User: The target is an actinobacterial-type integration host factor from Atopobiaceae.

Target sequence: MAGELRHISSSEVARELALRSAEARRATKRFKESIARGEVGVEEAFDSPLVARVRVVSFLQCFRGIGPTIANDFMSQAHVAPDRRVGGLGPHQREKLVDLVGRVLERQR

Starting antibody Fv, with heavy (HC) and light (LC) chains each numbered sequentially: VH: QVQLQESGPGLVAPSQSLSITCTVSGFSLFTSNVNWVRQPPGKGLEWLGMIFYGGGEGYNSALKSRLSISKDNSKSQVFLKMNSLHTDDTARYYCARTRGSGFKYWGQGTTLTVSS VL: DIVLTQSPASLSASVGETVTITCRASGNIGVALAWYQQKQGKSPQLLVYYNIILMDGVPSRFSGSGSGTQYSLKINSLQPDDFGSYYCQHTGYPPATFGGGTKLEIK

Folding the sequences together gives this model.
């Protein structure tokens, strides 16, 4: 594992990582669009590596019914720093945000 | 703990309809998607369809005219209905929950035999 | 619908060998590919998702690779527990589809 990471400087490995990074960004965009369409389960969305580097405030706005005001309010309630990324959420913060998002989605049915 | 459990009739005559229930626990159908997959004896996995938590369904195009998926969120149940059964529909039927773009959680499956 | 063509359909190998199973998609599916292992009489188990990410508890001798329409699952240094059936799956939206499967048997 660690030895393979130390080989990333070779030109062939660097090219492969660039291709994988581009694919990952494209997959993240489609994933966020799927969230907006109600096609990704809420816990699935929070746990996905595709959004781990996305800012929480932006990620929350992918869900129907959550705009900037609601997203910032939810982050305040869960004690999440403004710049936090989804992968950096603590377990209790994630649980709180999942609950808040779920309540919004349940009201829309 | 996340669990899914299928229940169905076991044996059904050709031309009749199948109804299988997936009962779930440890997660909410208000916020999660459920898929149906079958596997004929000695053969591969075949995706049948799914129901999205946000509304709508998707189906395997080859089977779409015979399939219907529905749910009752408050009862934590997802239903698979298949009309006009053939002996080729004999299989183990699974429900599964999507996570991370894969099916991490599967039921044990329930066997359907279509025979006269 | 995306069609996945999995090969080989059957493969015999010995403990300690390295094997590669391939999955070809009828259209570009990007990273939306999963791999499953199924032991006889049991439900399928997710091994790899998003093409390259191993599920927790899956040994590092398993690896997924590929892009676009060509994908592979490689299993280094086969162990007795690795024998069984393997399936690829398109996990994107619209409809998910499975490959035809590869039965990996002990030689």
């Amino acid at each position: 594992m660690a030895g393979e990471l130390r080989h990333i400087s070779s030109s062939e490995v660097a090219r492969e990582l660039a291709l994988r990074s581009a694919e990952a960004r494209r997959a993240t965009k489609r994933f966020k669009e799927s969230i907006a369409r109600g096609e990704v389960g809420v816990e699935e969305a929070f746990d996905s590596p595709l959004v781990a580097r996305v800012r929480v405030v932006s990620f929350l706005q992918c869900f129907r019914g959550i705009g900037p005001t609601i997203a910032n309010d939810f982050m305040s309630q869960a004690h999440v720093a403004p710049d936090r990324r989804v992968g950096g959420l603590g377990p209790h913060q994630r649980e709180k945000l999942v609950d808040l998002v779920g309540r919004v989605l349940e009201r829309q049915r | 703990q996340v669990q899914l459990q299928e229940s169905g009739p076991g044996l059904v005559a050709p031309s009749q309809s199948l109804s299988i229930t997936c009962t779930v626990s440890g997660f909410s159908l208000f916020t999660s998607n459920v898929n149906w997959v079958r596997q004929p004896p000695g053969k591969g996995l075949e995706w049948l369809g799914m129901i999205f938590y946000g509304g709508g369904e998707g189906y395997n195009s080859a089977l779409k005219s015979r399939l219907s998926i529905s749910k009752d969120n408050s009862k934590s149940q997802v239903f698979l209905k298949m009309n006009s059964l053939h002996t080729d529909d004999t299989a183990r039927y699974y429900c599964a929950r999507t996570r991370g773009s894969g099916f991490k959680y599967w039921g044990q499956g329930t066997t359907l035999t279509v025979s006269s | 619908d995306i069609v996945l063509t999995q090969s080989p359909a059957s493969l015999s190998a010995s403990v300690g060998e390295t094997v590669t199973i391939t999955c070809r998609a009828s259209g570009n599916i990007g990273v939306a590919l999963a791999w499953y292992q199924q032991k006889q009489g049991k439900s399928p188990q997710l091994l790899v998702y998003y093409n390259i990410i191993l599920m927790d508890g899956v040994p590092s001798r398993f690896s997924g690779s590929g892009s676009g329409t060509q994908y592979s699952l490689k299993i280094n240094s086969l162990q007795p527990d690795d024998f069984g059936s393997y399936y690829c799956q398109h996990t994107g939206y619209p409809p998910a589809t499975f490959g035809g499967g590869t039965k990996l048997e002990i030689k």

Model: All structures and outcomes here come from computational prediction, not from measurement.

User: The first candidate is HC p.Tyr53Glu + LC p.Tyr50Asp. HC Tyr53 rests against target Gly38, Val40, Gly41 and Leu105, and LC Tyr50 against target Pro49 and Leu50. What happens?

Model: The pair is predicted to destabilize the complex severely, and no reliable pose emerges. Small acids probably suit these largely nonpolar patches poorly, though the two effects cannot be separated.

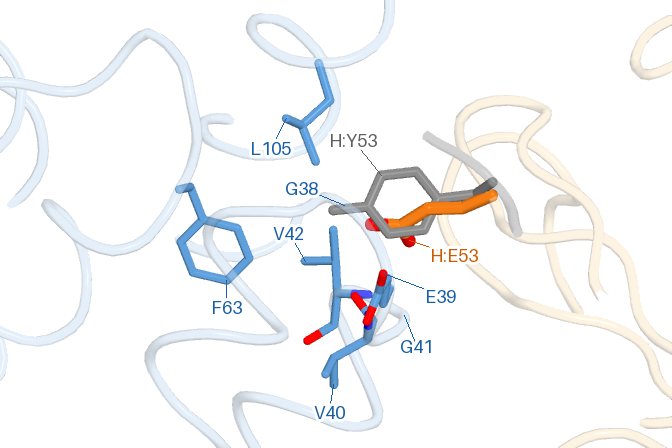
HC p.Tyr53Glu overlaid on the earlier pose, with the old side chain gray, the new one orange, and target residues including Val40 and Leu105 blue. The close-ups each come from a single predicted structure, whose polar contacts are dashed; the text goes by what most predictions agree on, which may be fewer bonds.

User: What about HC p.Arg97Glu + LC p.Val31Ile? HC Arg97 forms a salt bridge with target Glu43, while LC Val31 grazes target Glu23 and Ala27.

Model: This is a far poorer predicted binder, with no dependable pose. Turning a salt bridge into a meeting of two acids is the likely cause, but the LC change may contribute.

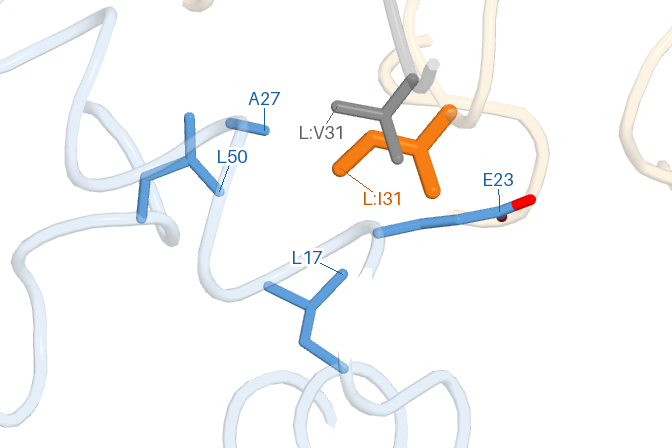
LC p.Val31Ile with target Leu17, Glu23, Ala27 and Leu50.

User: LC Gly92 has no consistent target contact. How does LC p.Gly92Asp fare?

Model: It is predicted to be harmful, and its placement is uncertain. The contacts do not explain why; the loop may need glycine's flexibility.

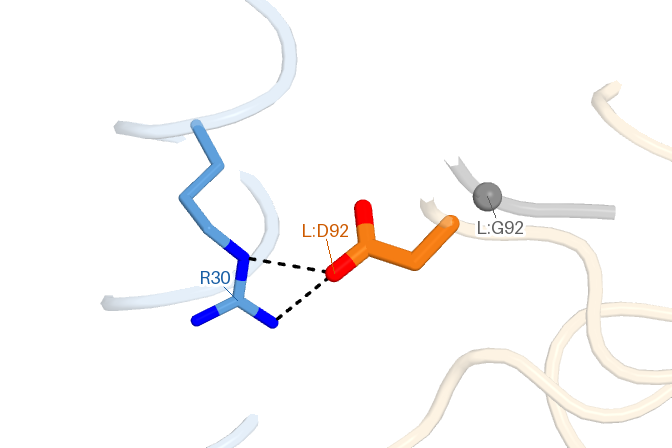
LC p.Gly92Asp with target Arg30.

User: HC Asn33 hydrogen-bonds to the backbone of target Glu39. What does HC p.Asn33Gly do?

Model: It is predicted to diminish binding sharply. No clear pose remains, plausibly because glycine has no side chain to supply that anchoring bond.

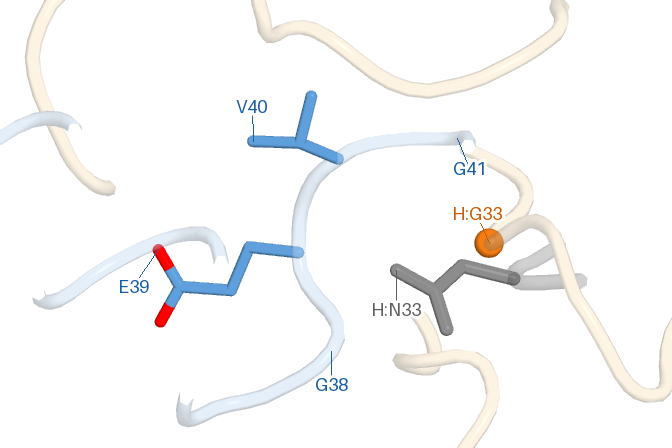
HC p.Asn33Gly with target Gly38 through Gly41.

User: And LC p.Tyr50Pro, replacing the ring that lies against target Pro49 and Leu50?

Model: The prediction is a strongly destabilized complex, without a trustworthy pose. Proline probably cannot cover the same surface and may distort the loop.

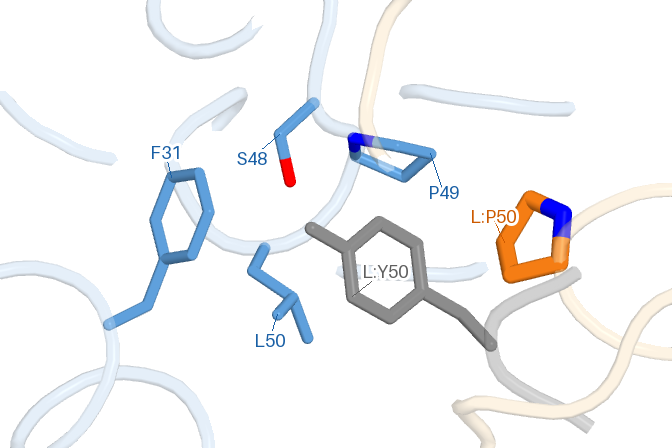
LC p.Tyr50Pro with target Phe31, Ser48, Pro49 and Leu50.

User: Next is HC p.Thr31Gly + LC p.Tyr93Lys. HC Thr31 shares a backbone hydrogen bond with target Val42 and touches both it and target Gly102. LC Tyr93 makes no lasting contact.

Model: Together they make a poorer predicted binder whose pose is unresolved. Glycine may sacrifice packing and loosen the bonded backbone, although either change could be responsible.

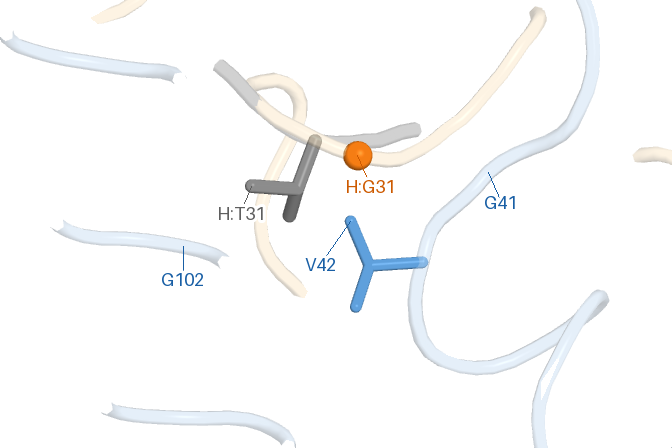
HC p.Thr31Gly overlaid on the earlier pose, with target Gly41, Val42 and Gly102.

User: How about HC p.Thr98Ile + HC p.Arg99Gly? HC Thr98 sits against target Glu44, and HC Arg99 only brushes target Glu44 and Asp47.

Model: This combination is predicted to be very harmful, so the starting design remains the reference. With no reliable pose, crowding by isoleucine and a floppier loop from glycine are only possibilities.

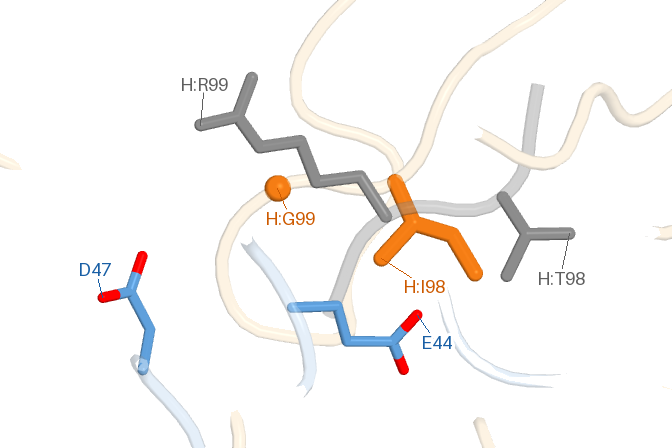
HC p.Thr98Ile + HC p.Arg99Gly with target Glu44 and Asp47.

User: What of HC p.Thr98Val + HC p.Gly100His? Both old residues meet target Glu44, the glycine only faintly.

Model: The pair is predicted to boost binding and becomes the reference. In a shifted pose, HC Val98 still lies against target Glu44, HC His100 hydrogen-bonds to target Asp47, and HC Arg99 settles against target Glu43. Valine may preserve threonine's shape while histidine adds reach, but neither earns the credit alone.

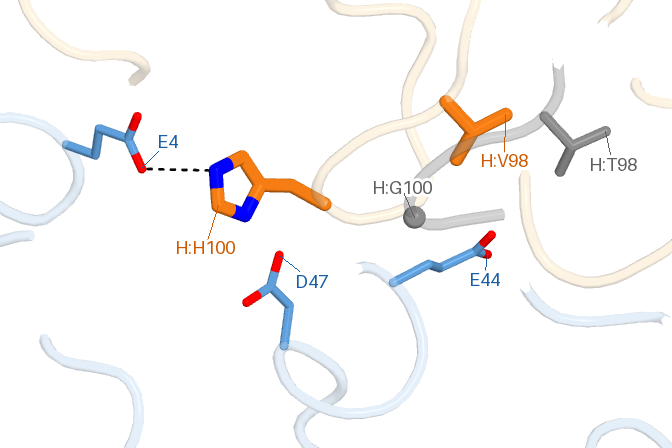
HC p.Thr98Val + HC p.Gly100His with target Glu4, Glu44 and Asp47.

User: In this reference, HC Ser28 hydrogen-bonds to target Glu106 and LC Leu54 skims target Glu4. What follows from HC p.Ser28Leu + LC p.Leu54Ile?

Model: Predicted binding is greatly diminished, and the antibody cannot be placed with confidence. Leucine's inability to make serine's hydrogen bond may matter, though the LC change could too.

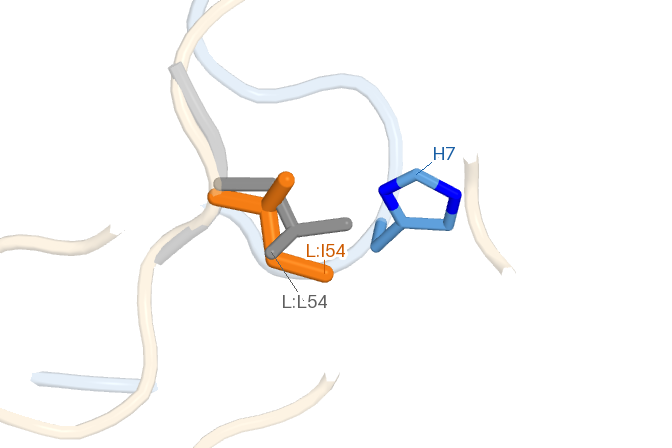
LC p.Leu54Ile overlaid on the earlier pose, with target His7.

User: HC Thr31 now touches target Val42, Gly102 and Leu105, keeping its backbone bond. What about HC p.Thr31Leu?

Model: It is predicted to destabilize the complex. Leucine retains only the bond and packing with target Val42, and the pose moves. LC Tyr50 gains a hydrogen bond to target Ser48, but HC Gly54 loses its backbone bond to target Gly38, and HC Arg99 loses its packing and salt bridge with target Glu43. Leucine branches farther from the backbone than threonine, which may fit less well.

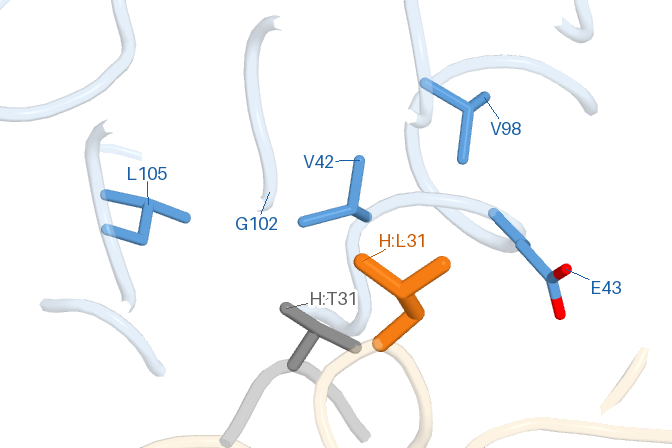
HC p.Thr31Leu with target Val42, Gly102 and Leu105.

User: Consider HC p.Tyr53Phe, where the tyrosine lies on target Gly38, Val40, Gly41 and Leu105.

Model: That gives a much poorer predicted binder with no settled pose. Only the hydroxyl is removed, so it appears important, yet the modelled contacts show no hydrogen bond to explain this.

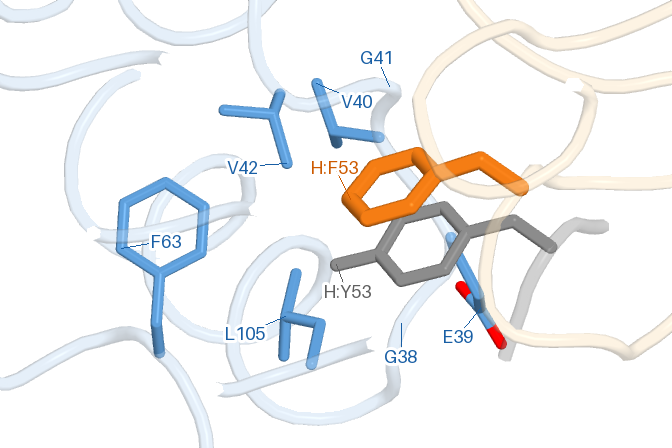
HC p.Tyr53Phe overlaid on the earlier pose, with target Gly38 through Val42, Phe63 and Leu105.

User: How does HC p.Gly54His + HC p.Arg99Tyr do? HC Gly54 shares a backbone bond with target Gly38. HC Arg99 leans on target Glu43 and forms salt bridges with it and target Asp47.

Model: These changes are predicted to stabilize the complex, and both carry forward. The pose shifts, with HC His54 against target Gly38 and HC Tyr99 just grazing target Glu39 and Glu44. HC His100 gives up its bond to target Asp47 and meets target Phe31, while it and HC Ser101 gain backbone hydrogen bonds to target Glu44. LC Val31 leaves target Leu17. The benefit may come from reseating the loop.

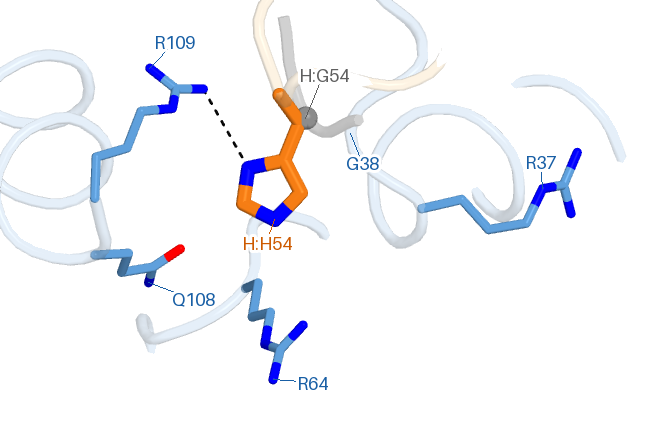
HC p.Gly54His with target Arg37, Gly38, Arg64, Gln108 and Arg109.

User: Then comes HC p.Gly54His's position again, with HC p.His54Asn + LC p.Asn51Ala. HC His54 contacts target Gly38, and LC Asn51 hardly reaches target Arg20.

Model: The pair is predicted to be highly harmful, leaving the pose undetermined. Asparagine may not replace the ring's packing, or alanine may unsettle the loop bearing LC Tyr50.

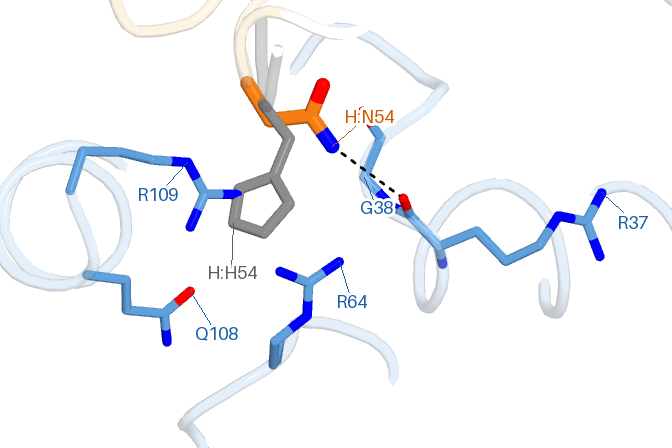
HC p.His54Asn with target Arg37, Gly38 and Arg64.

User: HC His100 rests on target Phe31 and has a backbone hydrogen bond to target Glu44. What does HC p.His100Tyr bring?

Model: It is predicted to diminish binding greatly. The pose shifts and tyrosine lies against target Asp47 instead. New hydrogen bonds from HC His54 to the backbone of target Gly38 and from HC Ser101 to target Glu44 apparently fail to compensate. The larger ring probably cannot occupy histidine's place.

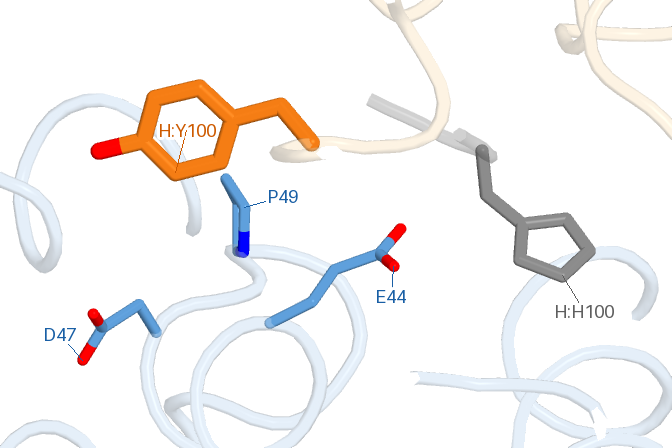
HC p.His100Tyr with target Glu44, Asp47 and Pro49, the old binder overlaid on the new pose.

User: And HC p.Thr31Ile? The threonine currently has its packing and backbone bond with target Val42.

Model: This is a better predicted binder and the new reference. Isoleucine keeps both contacts, and HC His54 gains a hydrogen bond to the backbone of target Gly38. Like threonine but unlike leucine, isoleucine branches at the beta carbon, so it may preserve the fit while offering a more hydrophobic surface.

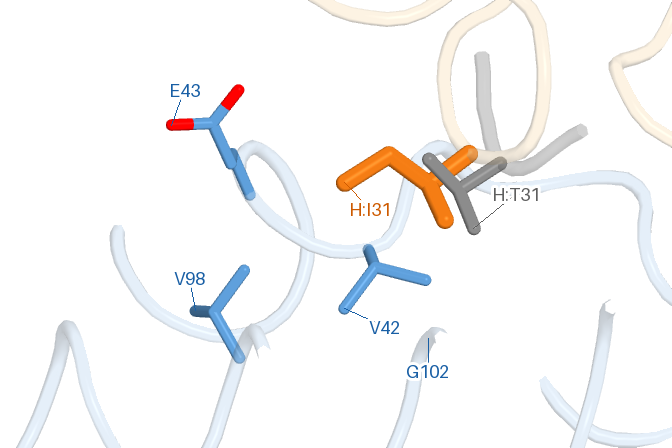
HC p.Thr31Ile with target Val42, Glu43, Val98 and Gly102.

User: HC Tyr99 only brushes target Glu39 and Glu44. What happens with HC p.Tyr99Arg?

Model: Restoring arginine is predicted to be harmful, so tyrosine stays. Arginine forms a salt bridge with target Asp47, and LC Tyr50 hydrogen-bonds to target Ser48. However, HC His100 leaves target Phe31, and both it and HC Ser101 lose their backbone bonds to target Glu44. Tyrosine therefore seems to help by positioning its neighbors.

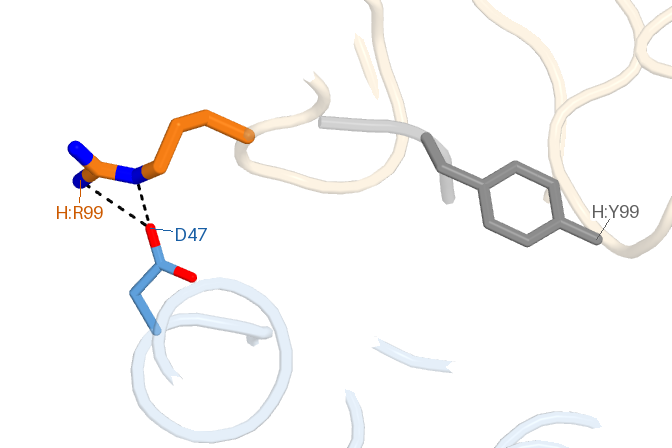
HC p.Tyr99Arg with target Asp47, the old binder overlaid on the new pose.

User: Which design comes out best overall?

Model: It carries HC p.Thr31Ile + HC p.Gly54His + HC p.Thr98Val + HC p.Arg99Tyr + HC p.Gly100His, with the LC unchanged. It is a far better predicted binder than the start, with a confidently modelled interface.

Final sequence: VH: QVQLQESGPGLVAPSQSLSITCTVSGFSLFISNVNWVRQPPGKGLEWLGMIFYHGGEGYNSALKSRLSISKDNSKSQVFLKMNSLHTDDTARYYCARVYHSGFKYWGQGTTLTVSS VL: DIVLTQSPASLSASVGETVTITCRASGNIGVALAWYQQKQGKSPQLLVYYNIILMDGVPSRFSGSGSGTQYSLKINSLQPDDFGSYYCQHTGYPPATFGGGTKLEIK

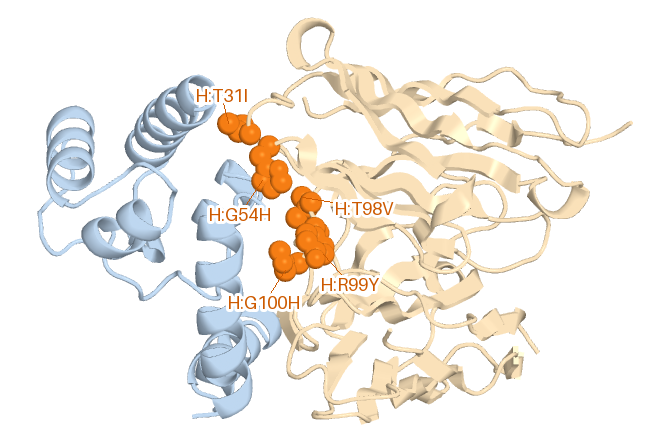
The whole final complex, with the target pale blue, the binder pale orange and side chains that differ from the start as orange spheres.

User: What does this target want from a binder?

Model: The predictions favor a close fit along target Arg37 to Glu44, with several hydrogen bonds to its backbone. That means beta-branched, hydrophobic HC Ile31 at target Val42, polar HC Asn33 at target Glu39, HC Tyr53 with its hydroxyl intact, and HC His54 at target Gly38.

Facing the acidic stretch, they favor positive HC Arg97 at target Glu43, compact HC Val98 at target Glu44, and HC Tyr99 beside HC His100, whose small ring meets target Phe31. Aromatic LC Tyr50 covers target Pro49 and Leu50. The preferences at HC positions 54, 97 and 98 are less certain, resting only on paired changes.

The predictions argue against stripping side chains from these anchors, swapping them for acids or proline, and introducing HC Leu31, HC Tyr100 or LC Asp92. They also disfavor gaining a salt bridge at the cost of neighboring packing and backbone bonds.